The target was bacterial Endonuclease V: MQPVIQHPWDVTPDDALEIQKHLAARVVKEDRLGPVARIAGIDVAYHKDNDTLIATVAVLDATTLEVIEQRALAGQASFPYVPGLFSFRELPPVIELLATLEQRPDLIICDGQGIAHPRRLGLASHLGVLFDVPTIGCGKTRFIGEHLPPPNQRGGVAALMDGDEQIGAALRTQDGTNPVYVSIGHNVTLETACKWVLAASPRFRLPETTRCADQHGRQFARQLSVPSSTPT

The starting binder was a nanobody (VHH), numbered sequentially along its chain: EVQLVESGGGVVQPGGSLRLSCAASGFTLSSYIMYWYRQAAGIERELIATISSLGKIYYVDSVKGRFTISRDNSENTMYLQMNSLRAEDTGLYYCARGDVSRDGPDYWGQGTLVTVSS

Backbone model:
């Protein structure tokens, strides 16, 4: 799959902020998805050198949660470590990776934030706008915003607020576990986002999309071998 | 328990210098991304400097050439040397910890106050 919007990636942090502001205006906060047959998870892992990235995608059947297709690649990042701008490090290899997919996903769940972001353009929203594809942010940890404790049972939800604006939800996917942080990416409502994250998380805190992408990324990293240690 | 304790703030005249310290406990400082932020009254916190676990440094334009971030891994401490201070540098200065796997800090210090006035 290919992006429908392109912008330069090798830019200053100030230019990146301006790009985020322009793209944030294109985020659609309404359901613009048809039937969802395939859901994908995107994960980015850092090699110990902090600039080598392993980008991974796992495409799952939306009903069975079985893996249909998975891809990984290694990339390099040079953009500085500026909070709120990590998508400028992570998306270039993700875009390259998504170009290799044979099975187009109907919905992507990203390990990261959507609109729960200082400029309302976290990783999931940035990706969603570039491809004009439905996306959901499902972060392991809170980036910004405040919330009351969600109810303790599976499906318990509390609003994630930035001042008077709701930017996401703290969602309890399993009884008694720490919540995940769900936000609109693009072409979904928050209600639909929470529904899909919960449906994708039948047994574990994190969605199967995230878990499968992480597992494949770890396998890929091992198969790369440390360059100095092991011929295969 | 993760803790970050800033120190070294105070009152200084314009053109003066201060050195801030951020003492870390409960983790190895050199394994994380570390940040300096500042907050003037009535304004959101702003990033001023970043040092990655590999020692890669970034400064915002407003402090570049005047401020120097550094760390001493044997003391588990990060520093901010502030030179050529200006009135607009007045504010509460925070250190923060981050990780390459997330887009933002996860722990903050309590802050140390820097006042630049004649």
């Amino acid at each position: 799959m290919q992006p429908v919007i392109q912008h330069p990636w090798d830019v200053t942090p100030d230019d990146a902020l301006e790009i985020q502001k322009h793209l944030a205006a294109r985020v659609v906060k309404e359901d613009r998805l048809g039937p969802v047959a395939r859901i994908a998870g995107i994960d980015v892992a850092y090699h110990k050198d902090n600039d080598t990235l392993i980008a991974t995608v796992a495409v799952l059947d939306a009903t069975t949660l079985e893996v249909i297709e998975q891809r990984a690649l290694a990339g390099q990042a040079s953009f500085p470590y500026v909070p709120g701008l990590f998508s400028f490090r992570e998306l270039p290899p993700v875009i390259e990776l998504l170009a290799t997919l044979e099975q187009r996903p109907d919905l992507i769940i990203c390990d990261g934030q959507g609109i729960a972001h200082p400029r309302r353009l976290g990783l999931a929203s940035h990706l969603g706008v570039l491809f004009d594809v439905p996306t959901i942010g499902c972060g392991k940890t809170r980036f910004i915003g405040e919330h009351l404790p969600p109810p303790n049972q599976r499906g318990g939800v509390a609003a994630l607020m930035d001042g008077d604006e709701q930017i996401g939800a703290a969602l309890r996917t399993q009884d008694g576990t720490n919540p995940v942080y769900v936000s609109i990416g693009h072409n979904v409502t928050l209600e639909t986002a929470c529904k899909w994250v919960l449906a994708a998380s039948p047994r574990f805190r994190l969605p199967e999309t995230t878990r499968c992408a992480d597992q494949h990324g770890r396998q890929f990293a091992r198969q790369l071998s440390v360059p100095s240690s092991t011929p295969t | 328990e993760v803790q970050l304790v800033e120190s070294g703030g105070g009152v200084v005249q314009p053109g003066g210098s201060l050195r801030l310290s951020c003492a870390a406990s409960g983790f190895t400082l050199s394994s994380y991304i570390m940040y300096w932020y500042r907050q003037a009254a009535g304004i959101e916190r702003e990033l001023i400097a970043t040092i990655s676990s590999l020692g890669k440094i970034y400064y915002v334009d407003s402090v570049k050439g005047r401020f120097t971030i550094s760390r001493d891994n044997s003391e588990n401490t990060m520093y901010l040397q502030m030179n050529s201070l200006r009135a607009e540098d007045t504010g509460l200065y925070y250190c923060a910890r981050g990780d390459v796997s997330r887009d933002g800090p996860d722990y903050w210090g309590q802050g140390t106050l820097v006042t630049v006035s004649s």

All structures and outcomes described here were computed predictions, and none was verified by measurement.

## Trial 1: Y58I

The predicted effect of Y58I on binding was strongly detrimental. In the starting design, Y58 in the binder's CDR2 lay against target residues P13, P80 and V82. With isoleucine there, the binder could not be placed reliably on the target. A tyrosine ring offers a broad, flat face to prolines, which a shorter, branched side chain probably could not reproduce.

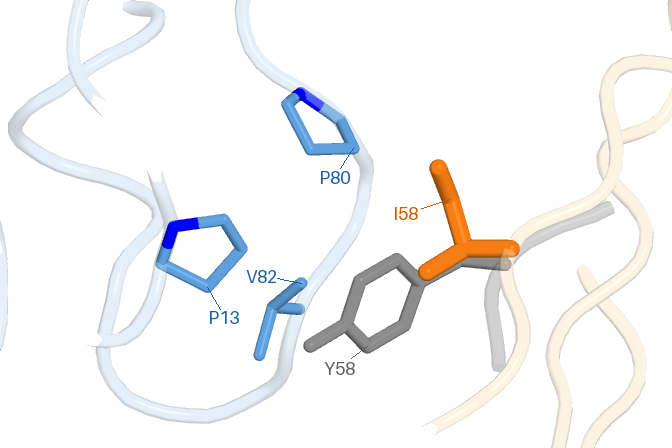
Y58I is shown with the old side chain in gray, the new one in orange, and target residues P13, P80 and V82 in blue. Only one of the repeated predictions is pictured each time, with dashes for its possible hydrogen bonds; the description keeps to bonds found in a majority of the models.

## Trial 2: D103L

Against the best design so far, still the starting one, D103L was predicted to lose heavily on binding. D103 in CDR3 had hydrogen-bonded to the target backbone at G84, L85 and F86, and rested against G84, F86 and F143. The leucine variant had no dependable binding geometry. Leucine resembles aspartate in shape, but its side chain cannot form hydrogen bonds, suggesting that this site needed a polar anchor despite its aromatic neighbors.

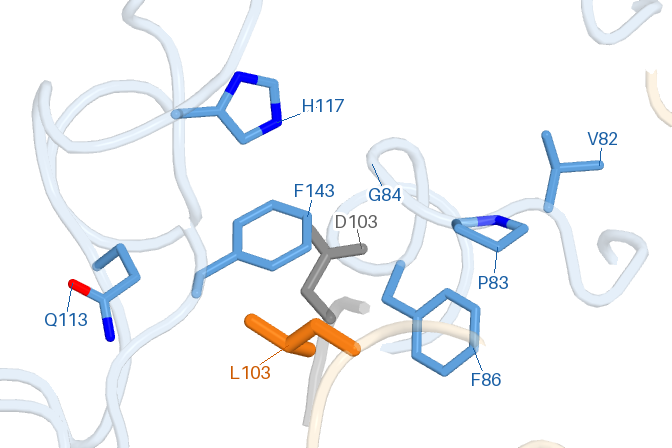
D103L is shown among target residues including P83, G84, F86 and F143.

## Trial 3: Y35E

The model indicated that Y35E greatly weakened the interface. Y35 in CDR1 had packed against the target's P83, whereas the glutamate variant gave no trustworthy complex. Exchanging a ring for a charge beside a nonpolar proline plausibly sacrificed packing and added the cost of stripping water from a carboxylate.

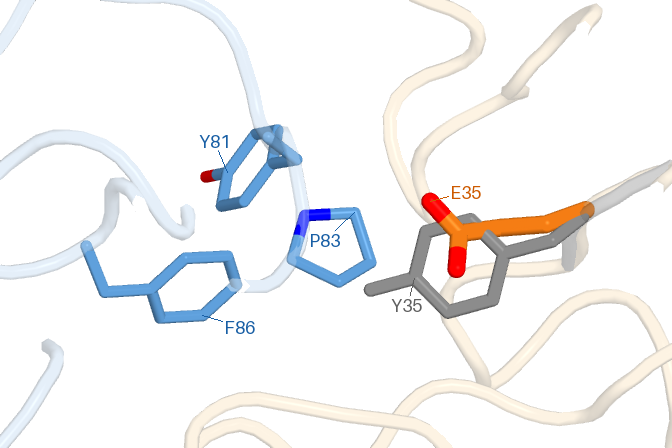
The Y35E variant is laid onto the earlier design's pose, beside target residues Y81, P83 and F86.

## Trial 4: Y58G

The computed effect of Y58G on binding was severely unfavorable. Glycine removed the entire CDR2 side chain that had covered the target's P13, P80 and V82, and the binder's placement became uncertain. Lost packing was the simplest explanation, although extra backbone flexibility may have contributed.

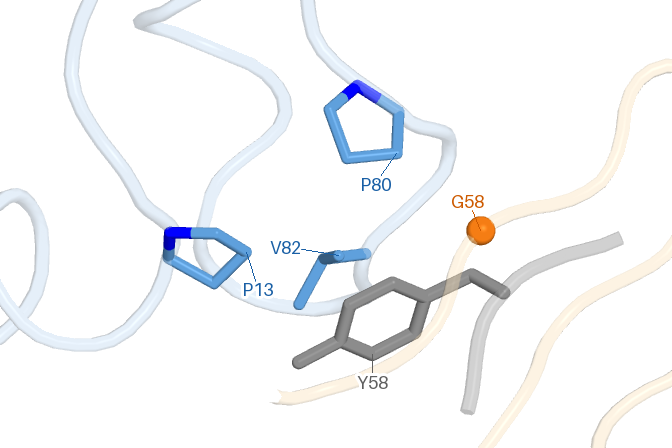
Y58G is shown with target residues P13, P80 and V82.

## Trial 5: Y58R

Compared with the best design so far, Y58R was expected to bind far less well. No convincing arrangement of the complex emerged, so the arginine's contacts could not be read. Arginine is large but also flexible and charged, and size alone seemed insufficient for the nonpolar target patch of P13, P80 and V82 that tyrosine had occupied.

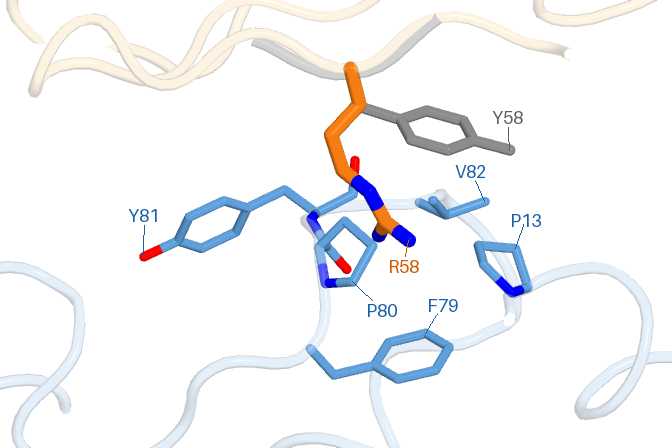
The Y58R variant is laid onto the earlier design's pose, near target residues P13, F79, P80, Y81 and V82.

## Trial 6: I33T

In the model, I33T weakened the interface sharply. I33 in CDR1 had sat against the target's aromatic Y81 and F86, and with threonine the binding mode was unresolved. Threonine keeps the branching of isoleucine but is smaller and more polar, which probably made it a poor partner for these rings.

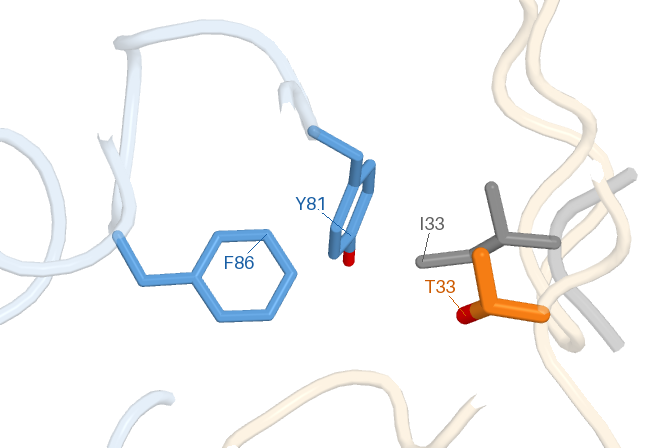
I33T is shown beside target residues Y81 and F86.

## Trial 7: Y35P

Y35P had a strongly detrimental effect on predicted binding. The binder lost the ring that had met the target's P83 and could no longer be positioned with confidence. Proline also restricts the backbone and lacks an amide hydrogen, so it may have disturbed the nanobody's own structure.

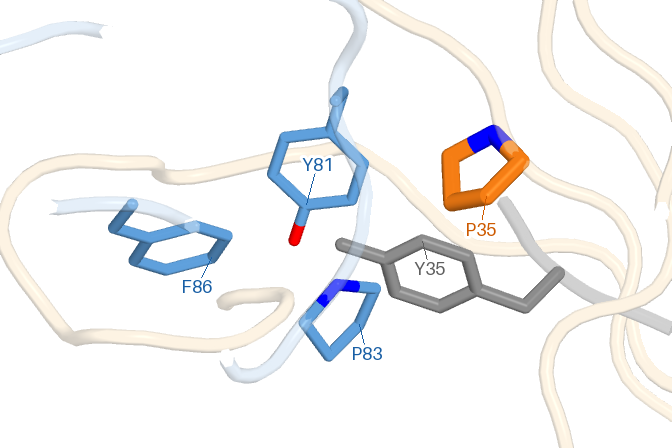
Y35P is shown with target residues Y81, P83 and F86.

## Trial 8: S52M

Against the best design so far, S52M lost by a wide margin in computed binding. The small S52 in CDR2 had fitted against the target's Y81, while the methionine variant yielded no reliable complex. There was probably too little room for a long side chain. The starting design remained the best so far.

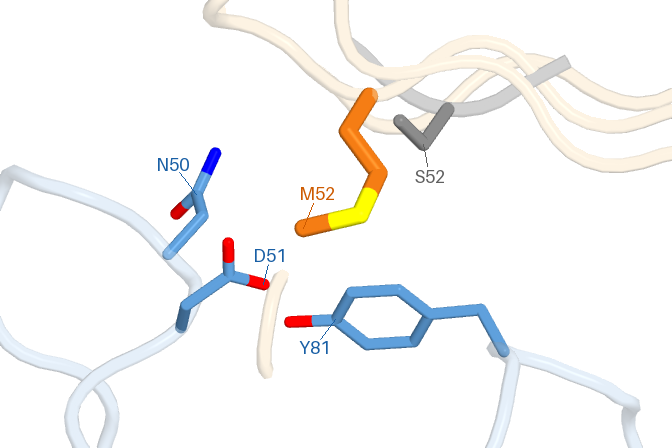
S52M is shown near target residues N50, D51 and Y81.

## Trial 9: L54G

The model indicated that L54G strengthened the interface. L54 in CDR2 had pressed against the target's D49 and N50, whereas glycine only grazed N50. Elsewhere, binder D103 gained packing against target P83.

A greasy leucine is a poor match for aspartate and asparagine, so removing it may have relieved an awkward contact. Glycine may also have let the loop turn more easily. L54G was carried forward.

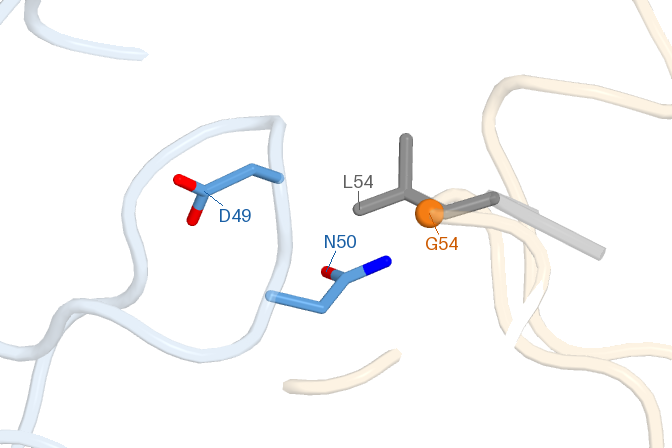
L54G is shown beside target residues D49 and N50.

## Trial 10: G104I

The predicted effect of adding G104I to the L54G design was detrimental. G104 in CDR3 had only brushed the target's P83 and F143. Isoleucine packed against F143, and binder D103 gained a backbone-to-backbone hydrogen bond with target G84. However, binder residues I33, L47 and T50 lost packing against target F86, P83 and Y81, respectively. The added bulk apparently bought a local contact by shifting the wider interface, and the replacement was not kept.

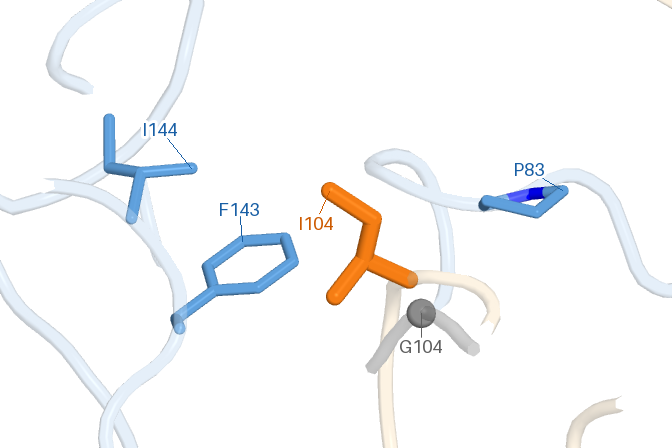
G104I is shown with target residues P83, F143 and I144.

## Trial 11: V100H

Against the best design so far, V100H was predicted to win on binding. At this CDR3 position, valine and histidine both lay against the target's Y46 and Y81. Meanwhile, binder K56 lost its salt bridge to target D51, and binder D103 lost its packing against target F143.

These contacts did not explain the gain, although a flat, polar imidazole ring may suit tyrosine neighbors better than valine does. L54G+V100H became the best design so far.

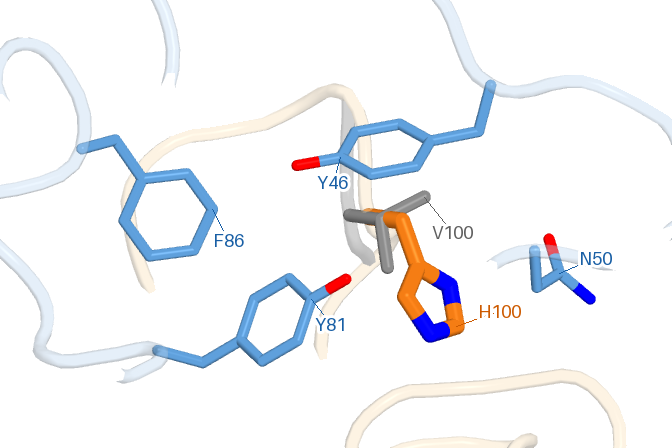
V100H is shown among target residues Y46, N50, Y81 and F86.

## Trial 12: R102G

In the model, R102G left the interface about as strong as before. R102 in CDR3 had hydrogen-bonded to the target's T141 and the backbone of R142, while glycine made only a glancing contact with target F86.

The binder's neighboring D103 also rearranged. It lost packing against target P83 and G84, traded its hydrogen bond to the G84 backbone for one made by its own backbone, and regained packing against F143. Gains and losses may have balanced, or the arginine's bonds may have been worth little. The replacement was not adopted.

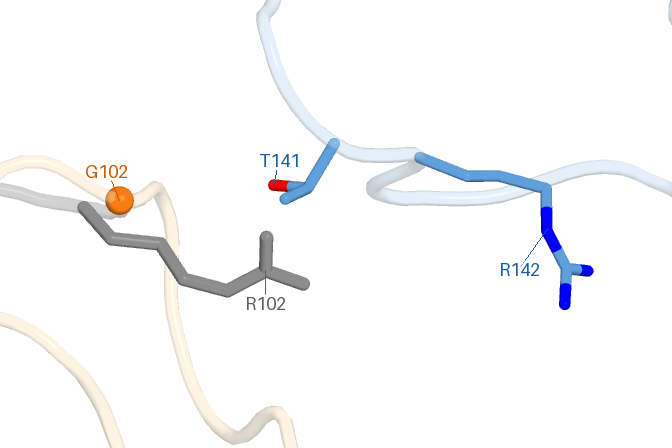
R102G is shown beside target residues T141 and R142.

## Trial 13: Y58V

The computed effect of Y58V on binding was strongly detrimental. Tyrosine had spanned the target's P13, P80 and V82, but valine reached only P80. Binder L47 and T50 also lost their packing against target V82 and Y81, respectively, although the salt bridge from binder K56 to target D51 returned. Together with the isoleucine, glycine and arginine variants, this suggested that position 58 needed the breadth of an aromatic ring.

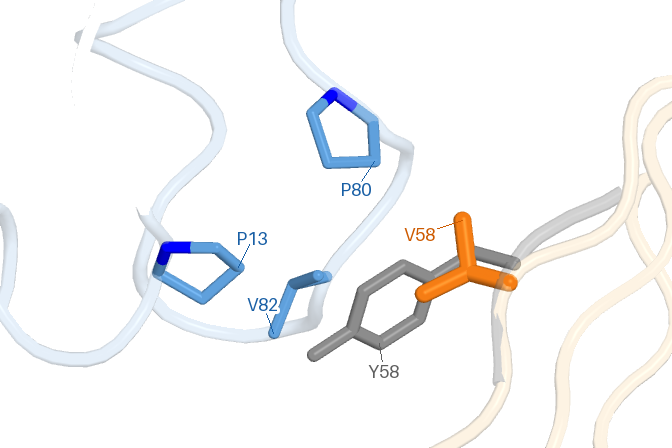
Y58V is shown with target residues P13, P80 and V82.

## Trial 14: Y35F

Compared with the best design so far, Y35F fell far behind in predicted binding. Phenylalanine kept the contact with target P83 and added one with Y81. Yet binder I33 lost its packing against target F86, and binder T50 and D103 lost hydrogen bonds to the target backbone at Y81 and F86, respectively.

Only a hydroxyl had been removed, and it had shown no hydrogen bond to the target. It may instead have held the ring or nearby binder residues in position.

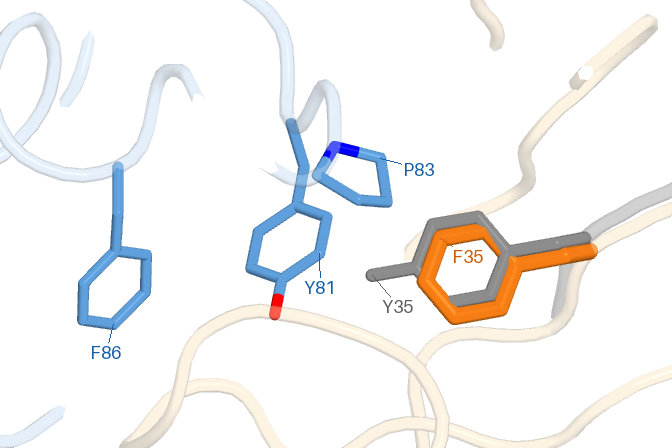
Y35F is shown beside target residues Y81, P83 and F86.

## Trial 15: S101L

The model indicated that S101L greatly weakened the interface. S101 in CDR3 had lightly touched the target's V44, A45 and Y46, whereas leucine merely skimmed K140. Binder K56 regained its salt bridge to target D51, and binder D103 exchanged packing against target P83 for F143. These modest changes did not account for so large a loss, though leucine may have been too bulky for the space serine had occupied.

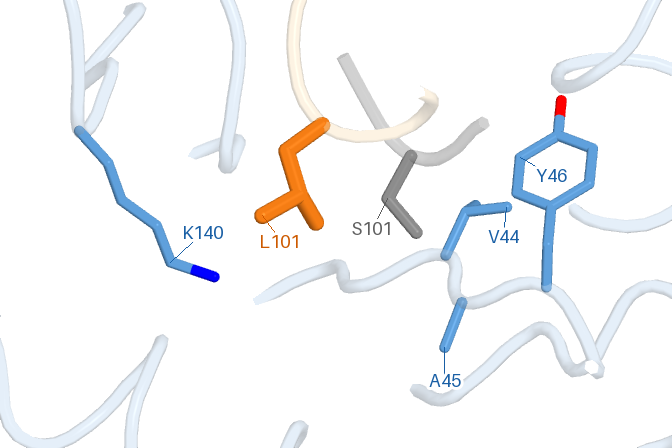
S101L is shown with target residues V44, A45, Y46 and K140.

## Trial 16: S31D

The predicted effect of S31D on binding was roughly neutral. S31 in CDR1 had made no consistent contact with the target. Aspartate packed against the target's K48 and formed a salt bridge with it, while binder D103 regained contact with target F143. Salt bridges at the edge of an interface often barely repay the cost of displacing water, which may have been the case here. The replacement was not carried forward.

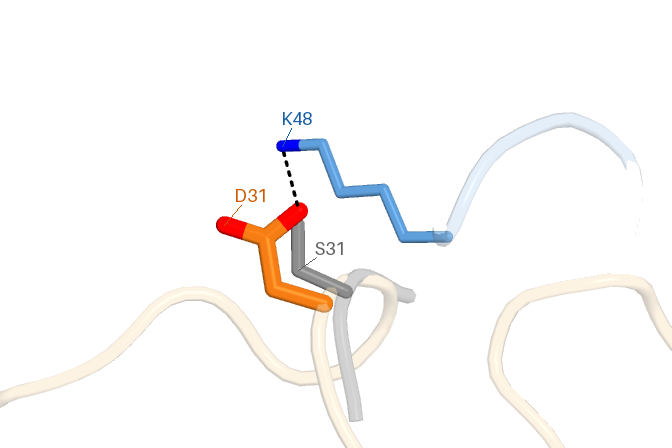
S31D is shown beside target residue K48.

## Trial 17: S52M

Against the best design so far, now carrying L54G+V100H, S52M was predicted to lose heavily on binding. As in trial 8, replacing the serine that lay against target Y81 left the binder without a credible placement. Removing the nearby leucine at binder position 54 had apparently not made room for methionine.

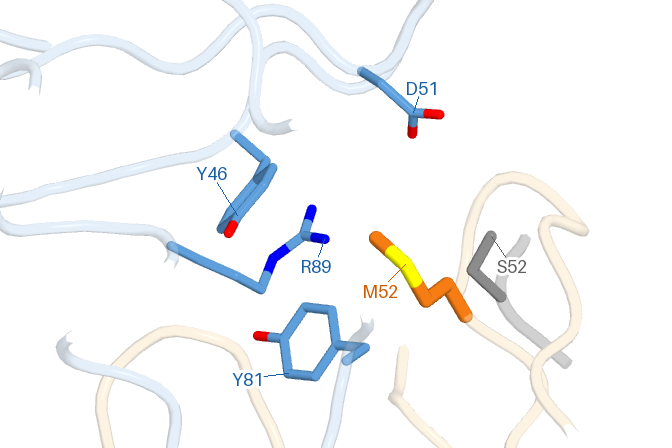
S52M is shown among target residues Y46, D51, Y81 and R89.

## The resulting design

The best design overall was L54G+V100H: EVQLVESGGGVVQPGGSLRLSCAASGFTLSSYIMYWYRQAAGIERELIATISSGGKIYYVDSVKGRFTISRDNSENTMYLQMNSLRAEDTGLYYCARGDHSRDGPDYWGQGTLVTVSS

Its predicted binding was far better than that of the starting design, and its interface was modelled with confidence.

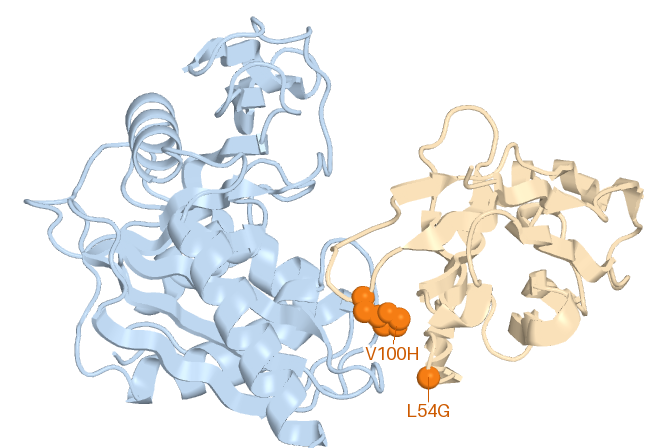
The whole final complex is shown with the target in pale blue, the binder in pale orange, and the L54G+V100H replacements as orange spheres.

## What this target wanted from a binder

The predictions favored a binder that fitted closely around the target's P80 to F86 stretch. On the binder, that meant an aromatic Y58 across target P13, P80 and V82, a hydrophobic I33 against Y81 and F86, and Y35, hydroxyl included, against P83. Binder D103 supplied a polar anchor to the target backbone at G84 and F86. The binder's L47, T50, K56 and P105 also touched this stretch, but were never varied.

Around that core, the predictions favored small side chains at binder positions 52, 54, 101 and 104, and histidine over valine at position 100, against the target's Y46 and Y81. They disfavored adding bulk at those small positions, replacing either core tyrosine, making position 33 smaller and polar, or making position 103 nonpolar. Adding a salt bridge at binder position 31 or removing the hydrogen bonds of R102 made little difference to predicted binding.